Nanobody design against an HPt domain-containing protein from a Rhodospirillaceae bacterium

The starting design is a nanobody that rests against a helical face of the target, an HPt domain-containing protein, using its three CDR loops and a little framework. Every structure and binding effect described here is a computer prediction, not a measurement.

Target sequence: MADDEPTFAEKLSALKRAYDEQLGGRIEALENAHQEIGGSGSNNNGEPALKVLLDLAHKLAGSAGTFGYKDLSTSALNLENRCQQLINDGHAPDADGMQELSELIAVCSRYATR

Starting nanobody: DVQLQASGGGSVQAGGSLRLSCVASQNISPFNVVGWYRQVPGSQRERVALIIVGRPEYAGSVEGRFTISRDNAKNSIYLQMNNLKPEDSAVYYCRALKANVYWGQGTQVTVSS

Predicted structure:
């Protein structure tokens, strides 16, 4: 291996640092989607905010797992699964459902900012 | 499939104390959110105290007077309620949250002036 190329370990470390720098933004996106469920119910493209939250949670679960953040990945999966259950109910979450989503997002936030 | 049993409620004069207990039928270590809610007939259930990833959070109306704790070895969640006021009268419910939500049956707290 030539010294002028990064090693696999160096490439992975750089990707992990870039990921860590973006975690705050990923949590903020979850919070914003949650807020939109209570507000307009949709994003700028007309996509239901609950579906947006589900998709963000799905991506967070996968990416956190890839970088070895197991507690964050599991927490994001729990959030995704709860979102899916609420979507299957066929109506907007009631007050209890909105509170549950807020708490599950808080779990993700706590593991992301350790 | 987790069952939660709340107890420790009762009648007390204003200024008094009560300690609520909630015992789970299974290990509660995996639950990142545990806590207590309360409800007065005709009103929505309201948050009282939660532990989220080891950090307690309280409703403003009870902060400084109530203390939540959990004991994973005993599968238990506790609420120490000090300096009780008549407006604290309610049915208190414990709850554990992961992907699924599990509620206790509630325990009545009545605070007389």
């Amino acid at each position: 291996m030539a010294d002028d190329e990064p090693t696999f370990a160096e490439k992975l470390s750089a990707l992990k640092r870039a990921y860590d720098e973006q975690l705050g933004g990923r949590i903020e996106a979850l919070e914003n989607a949650h807020q939109e469920i209570g507000g307009s119910g949709s994003n700028n493209n007309g996509e239901p905010a609950l579906k947006v939250l589900l998709d963000l949670a799905h991506k967070l679960a996968g990416s956190a797992g890839t970088f070895g953040y197991k507690d964050l990945s599991t927490s994001a999966l729990n959030l995704e699964n709860r979102c899916q259950q609420l979507i299957n109910d066929g109506h907007a979450p009631d007050a209890d459902g909105m509170q549950e989503l807020s708490e599950l997002i808080a779990v993700c936030s706590r593991y992301a900012t350790r | 499939d987790v069952q939660l049993q709340a107890s420790g409620g009762g009648s007390v004069q204003a200024g008094g104390s009560l300690r609520l207990s909630c015992v789970a039928s299974q290990n509660i270590s995996p639950f990142n959110v545990v806590g207590w809610y309360r409800q007065v007939p005709g009103s929505q259930r309201e948050r009282v105290a939660l532990i989220i990833v080891g950090r307690p959070e309280y409703a403003g109306s009870v902060e400084g007077r109530f203390t939540i704790s959990r004991d994973n070895a005993k599968n238990s969640i506790y609420l120490q309620m000090n300096n009780l006021k008549p407006e604290d009268s309610a049915v208190y419910y414990c709850r554990a949250l992961k992907a699924n939500v599990y509620w206790g049956q509630g325990t009545q707290v009545t605070v007389s002036s």

Numbering runs sequentially along each chain rather than by an antibody scheme. The nanobody's Tyr37 and Arg95 make polar contacts with target Glu103, while its Val33, Leu50 and Leu97 pack against that residue. CDR2 covers target Ala106, Val107, Arg110 and Tyr111, with the nanobody's Glu57 paired to Arg110. CDR3 reaches across to target Asn78 and Gln85. Each mutant is compared with the parent sequence, the best design up to that point, and swaps are always in the nanobody.

The first swap, Leu50→Lys, replaces a CDR2 side chain lying against target Glu103. It makes for an essentially unchanged binder in the prediction. Lys50 forms a salt bridge with Glu103, but the nanobody's Tyr37 shifts its hydrogen bond from Glu103 to target Gln99, so one polar partner may simply displace another.

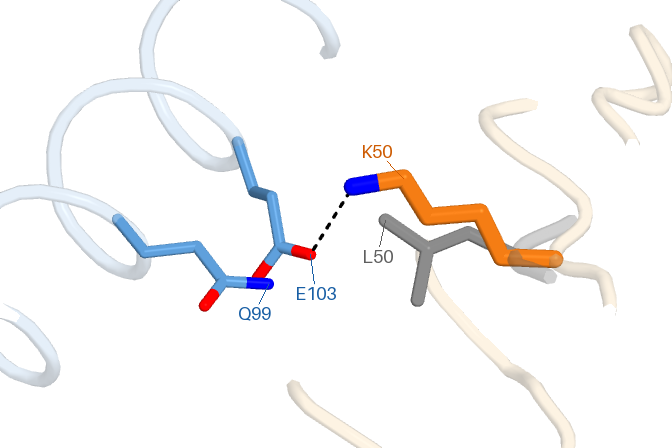
Leu50→Lys near target Gln99 and Glu103, with the old side chain gray, the new one orange and target residues blue. The close-ups each come from a single predicted structure, whose polar contacts are dashed; the description keeps to bonds found in a majority of the models.

Leu97→Phe enlarges the CDR3 residue that sits on target Glu100, Glu103 and Leu104. Basically, it leaves predicted binding as it was. The ring touches the same residues, while the nanobody's Asn100 loses its hydrogen bond to target Gln85. The site seems to accept extra bulk without rewarding it.

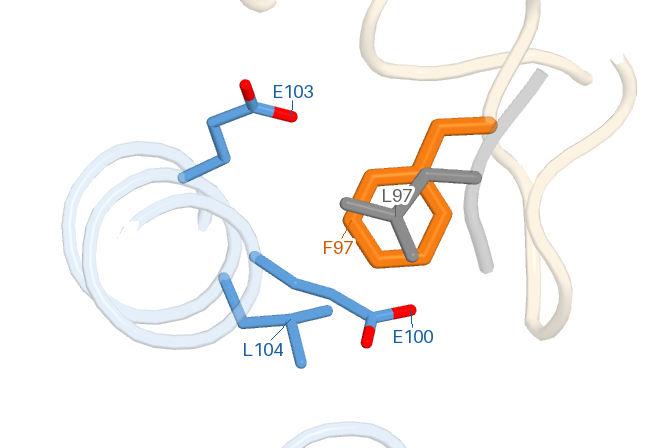
Leu97→Phe beside target Glu100, Glu103 and Leu104.

The next mutant combines Asn32→Tyr, Ile52→Glu and Val101→Ile. In the parent, Asn32 touches target Val107 and hydrogen-bonds to Tyr111, Ile52 covers Ala106, Val107 and Arg110, and Val101 meets Glu100. The set likely disfavors complex formation strongly. The pose shifts, Tyr32 finds no stable partner, Ile101 adds target Arg82, and Glu52 keeps only a salt bridge to Arg110. A charge may be a poor substitute for nonpolar cover, though no swap is isolated.

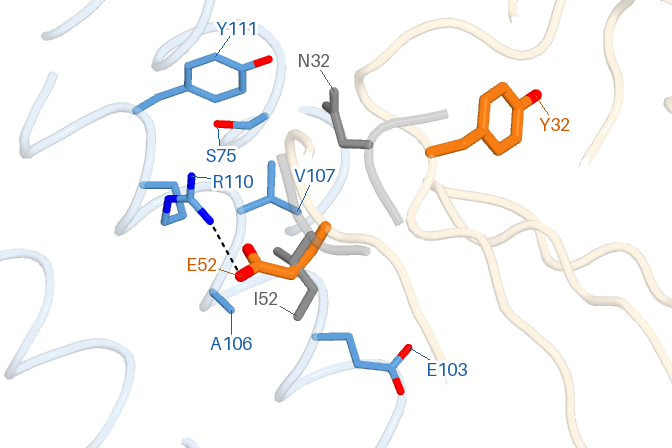
Ile52→Glu and Asn32→Tyr around target Ala106, Val107, Arg110 and Tyr111.

Val33→Asp, Leu97→Ile and Ala99→Arg alter residues touching, respectively, target Glu103, the Glu100/Glu103/Leu104 patch and Asn78. With these installed, the nanobody is expected to prove a far inferior binder. No reliable pose emerges. Repulsion between Asp33 and Glu103 is one plausible cause.

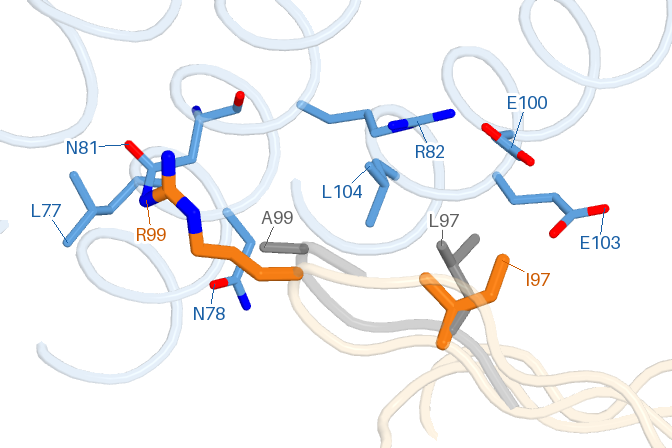
Leu97→Ile and Ala99→Arg, laid onto the parent's pose near target Asn78, Glu100, Glu103 and Leu104.

Asn32→Asp, Val33→Tyr and Leu50→Phe change a contact with target Val107 and Tyr111 and both of the small nonpolar side chains flanking Glu103 from CDR1 and CDR2. They make for a worse predicted binder. Asp32 keeps the Tyr111 hydrogen bond and Tyr33 makes one to Glu103, but Phe50 loses touch with the target. The nanobody's Glu57 also lets go of target Arg110, and its Asn100 of Gln85. The added rings may crowd the interface.

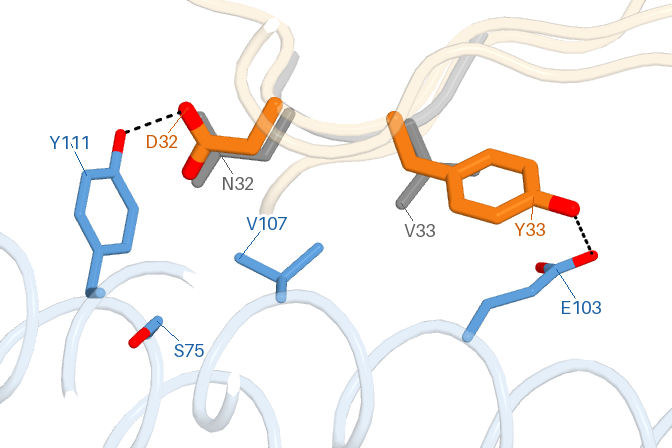
Asn32→Asp and Val33→Tyr near target Glu103, Val107 and Tyr111.

Lys98→Ser shortens a CDR3 residue that only grazes target Asn78 and Leu104. What it does is boost predicted binding, and this mutant becomes the parent sequence. Ser98 is just as marginal a contact, so the interface offers no explanation; a small, uncharged residue may simply suit the loop.

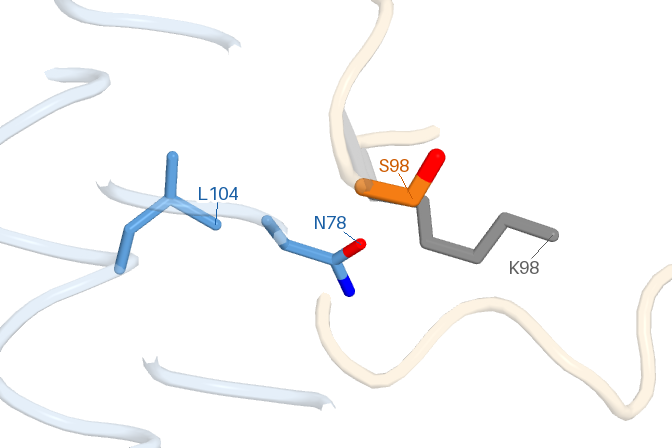
Lys98→Ser near target Asn78 and Leu104.

Phe31→Val trims a CDR1 residue with no lasting target contact. It likely leaves complex formation unaffected. Val31 does not engage either, although the neighboring Asn32 now packs against target Tyr111. The parent keeps Phe31.

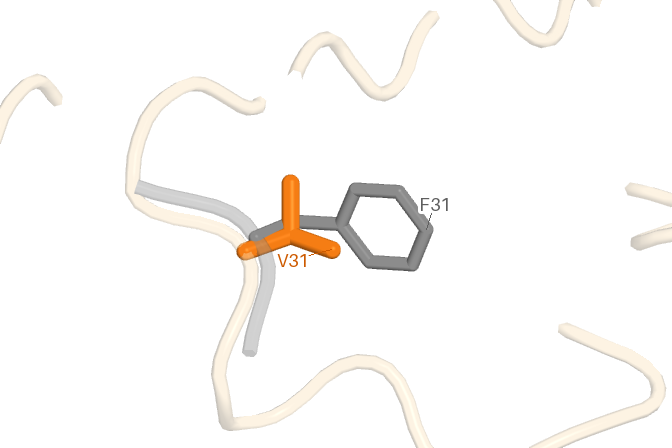
Phe31→Val, with no target residue close enough to draw.

Arg55→Pro, Arg95→Tyr and Leu97→Asn come together. Arg55 lies against the like-charged target Arg110, Arg95 pairs with Glu103, and Leu97 covers Glu100, Glu103 and Leu104. So altered, the nanobody is predicted to be a much inferior binder, with no dependable pose. Removing a salt bridge and adjacent nonpolar packing at once could leave CDR3 unanchored.

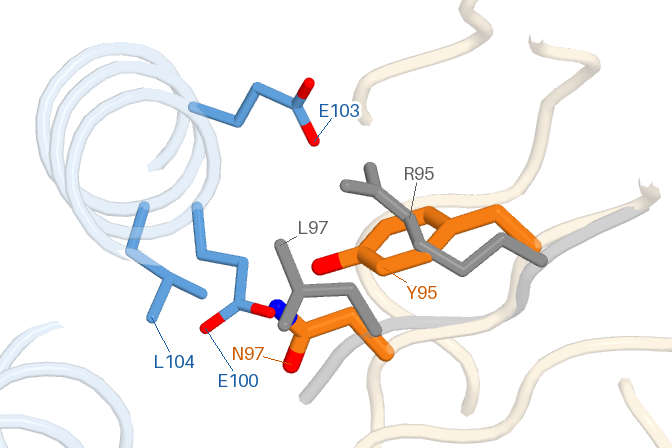
Leu97→Asn and Arg95→Tyr, laid onto the parent's pose by target Glu100, Glu103 and Leu104.

Arg95→Lys changes only CDR3's charged partner for target Glu103. The computed result is a largely unchanged binder. Lys95 preserves the salt bridge, though the nanobody's Ala99 and Asn100 slip from target Asn78 and Gln85. Either positive side chain appears to serve.

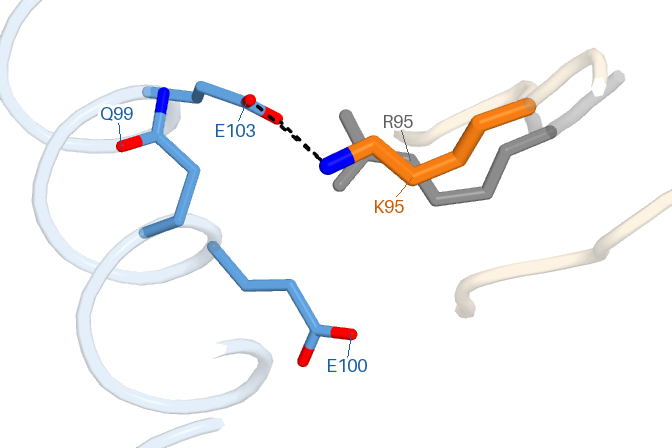
Arg95→Lys facing target Gln99, Glu100 and Glu103.

Ile28→Leu exchanges a CDR1 residue that makes no steady contact with the target. It leaves modelled binding about where it was. Leu28 also stays clear, which fits a conservative swap outside the interface.

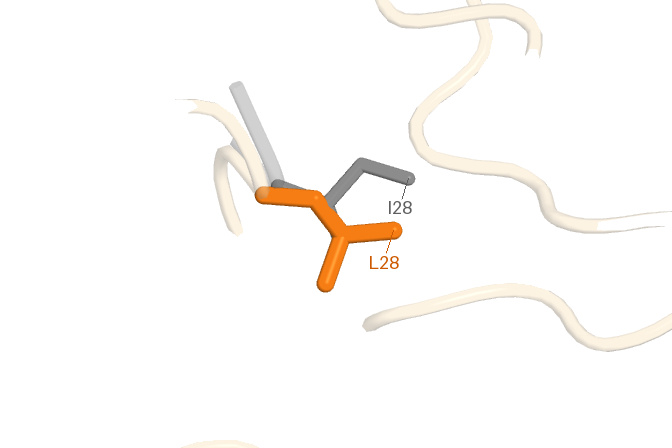
Ile28→Leu, with no target residue near enough to appear.

Val53→Ala, Arg55→Pro and Asn100→Leu replace, in turn, packing on target Val107, Arg110 and Tyr111, a contact with Arg110, and a hydrogen bond to Gln85. Together they likely disfavor complex formation. Ala53 reaches only Tyr111, while Pro55 and Leu100 merely brush their former partners. Any relief of repulsion with Arg110 seems outweighed by the lost contacts.

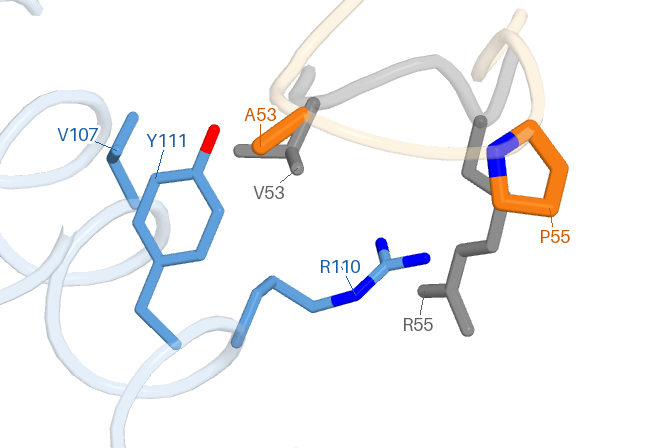
Val53→Ala and Arg55→Pro beside target Val107, Arg110 and Tyr111.

Another mutant carries Asn32→Thr, Ile52→Phe and Ala99→Phe. The old residues meet target Val107 and Tyr111, the Ala106/Val107/Arg110 patch, and Asn78 and Gln85, respectively. With these in place, the nanobody is expected to prove far inferior. No credible pose is found, perhaps because the rings cannot fit where smaller residues sit close to the helices.

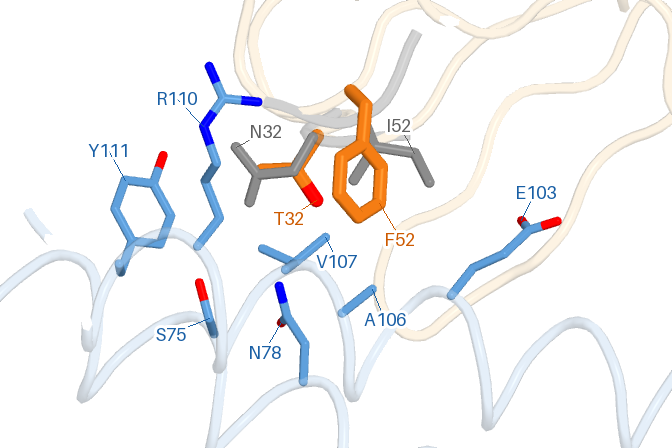
Ile52→Phe and Asn32→Thr near target Asn78, Val107, Arg110 and Tyr111.

Phe31→Val, Asn32→Thr and Ser98→Thr alter a disengaged residue, the contact with target Val107 and Tyr111, and the light touch on Asn78 and Leu104. They make for a better predicted binder, and all three enter the parent sequence. Val31 now packs on target Asp71 and Tyr111, Thr32 withdraws, and Thr98 stays peripheral. The nanobody's Ile52 gains target Glu103, and its Ala99 gains Asn81. Since Phe31→Val alone made little difference, Val31 may need the accompanying swaps to settle against the target.

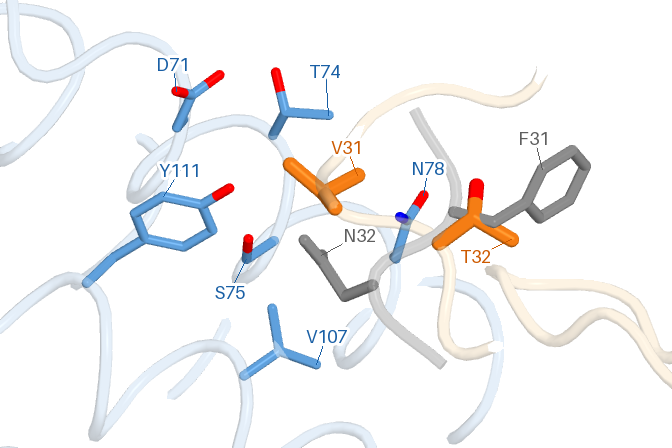
Phe31→Val and Asn32→Thr near target Asp71, Val107 and Tyr111, with the old binder laid onto the new pose.

Pro30→Leu replaces a CDR1 residue that just skims target Tyr111. Its effect is to reduce predicted binding. Leu30 makes no stable contact, and Val31 leaves target Asp71 and Tyr111, even as Thr32 returns to Val107 and Tyr111. Proline's rigidity probably helps hold Val31 in position.

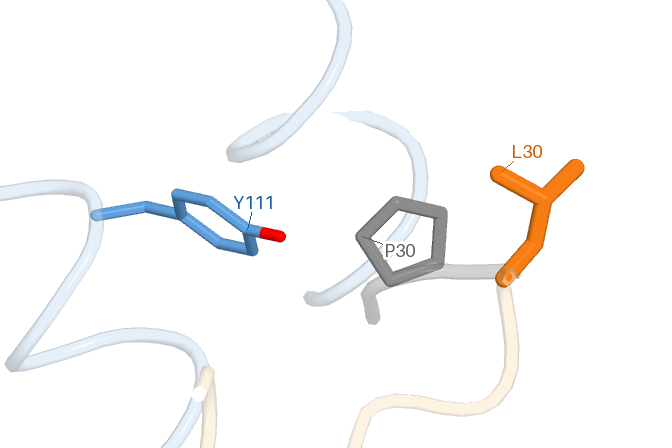
Pro30→Leu near target Tyr111.

Ala99→Gly removes a methyl group resting on target Asn78 and Asn81. It likely has little effect on complex formation. Gly99 gives up that packing but makes a backbone hydrogen bond to target Gln85, possibly an even trade. Ala99 stays.

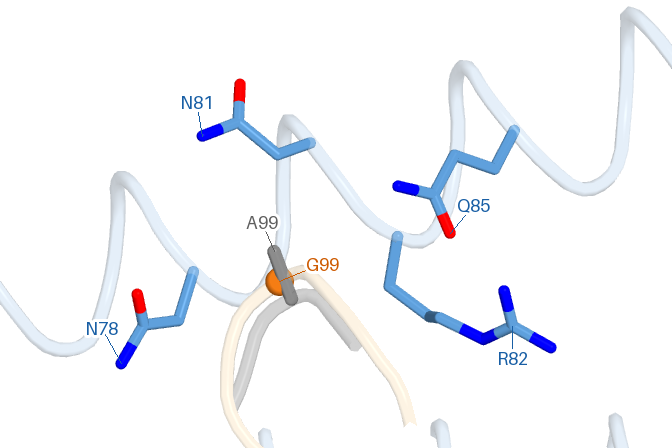
Ala99→Gly among target Asn78, Asn81, Arg82 and Gln85.

Pro30→Arg, Val31→Phe and Val53→Pro change residues around target Tyr111: Pro30 skims it, Val31 touches it and Asp71, and Val53 touches it, Val107 and Arg110. The resulting nanobody is modelled as a far inferior binder. Arg30 and Phe31 are both disengaged. Pro53 keeps valine's partners, but the neighboring Ile52 loses target Glu103, Ala106 and its backbone hydrogen bond to Arg110. Both loops may be distorted.

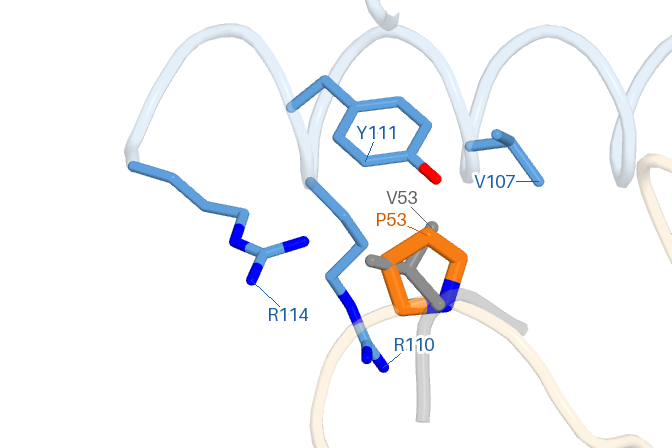
Val53→Pro beside target Val107, Arg110, Tyr111 and Arg114.

Val31→Phe, Val53→Gly and Val101→Ile replace valines on target Asp71 and Tyr111, on Val107, Arg110 and Tyr111, and on Glu100, respectively. They make for a much worse predicted binder. Phe31 keeps its partners and adds target Thr74, and Ile101 adds Arg82, but Gly53 hardly reaches the helix and Ala99 leaves target Asn78. The gap at position 53 is a reasonable suspect, though it is not isolated.

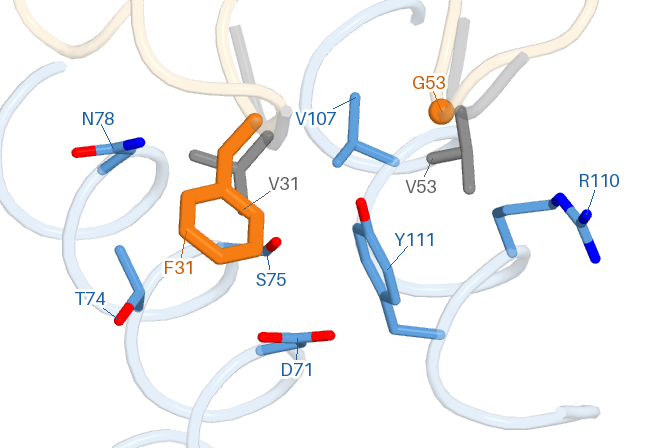
Val31→Phe and Val53→Gly near target Asp71, Thr74, Val107, Arg110 and Tyr111.

The best design overall carries Phe31→Val, Asn32→Thr and Lys98→Thr, the last reached by way of serine. It is predicted to bind far better than the start, with a confidently modelled interface.

Final nanobody: DVQLQASGGGSVQAGGSLRLSCVASQNISPVTVVGWYRQVPGSQRERVALIIVGRPEYAGSVEGRFTISRDNAKNSIYLQMNNLKPEDSAVYYCRALTANVYWGQGTQVTVSS

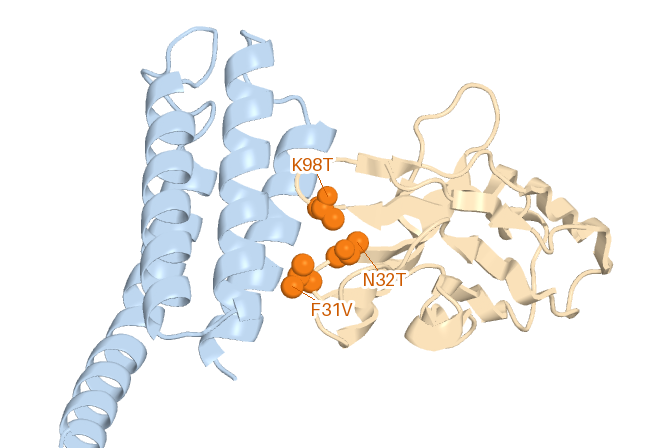
The final complex, with the target pale blue, the nanobody pale orange and side chains that differ from the start as orange spheres.

The predictions favor a binder that surrounds target Glu103 with a positive residue at nanobody position 95, either arginine or lysine, a hydrogen bond from Tyr37, and nonpolar packing from Val33 and from leucine or phenylalanine at 97. Along target Ala106, Val107, Arg110 and Tyr111, they favor the branched nonpolar Ile52 and Val53, with Glu57 balancing Arg110. In CDR1 they favor Pro30, Val31 and Thr32 together, placing the valine on target Asp71 and Tyr111. In CDR3 they favor a small polar residue at 98 over lysine, and alanine or glycine at 99.

The swaps to avoid are replacing Pro30 and, on the weaker evidence of combined mutants, putting charge or a ring at 52, shrinking 53, adding bulk at 99, or bringing an acid up to target Glu103. A new salt bridge is not enough by itself: neither the one to Glu103 from position 50 nor the one to Arg110 from position 52 comes with better predicted binding.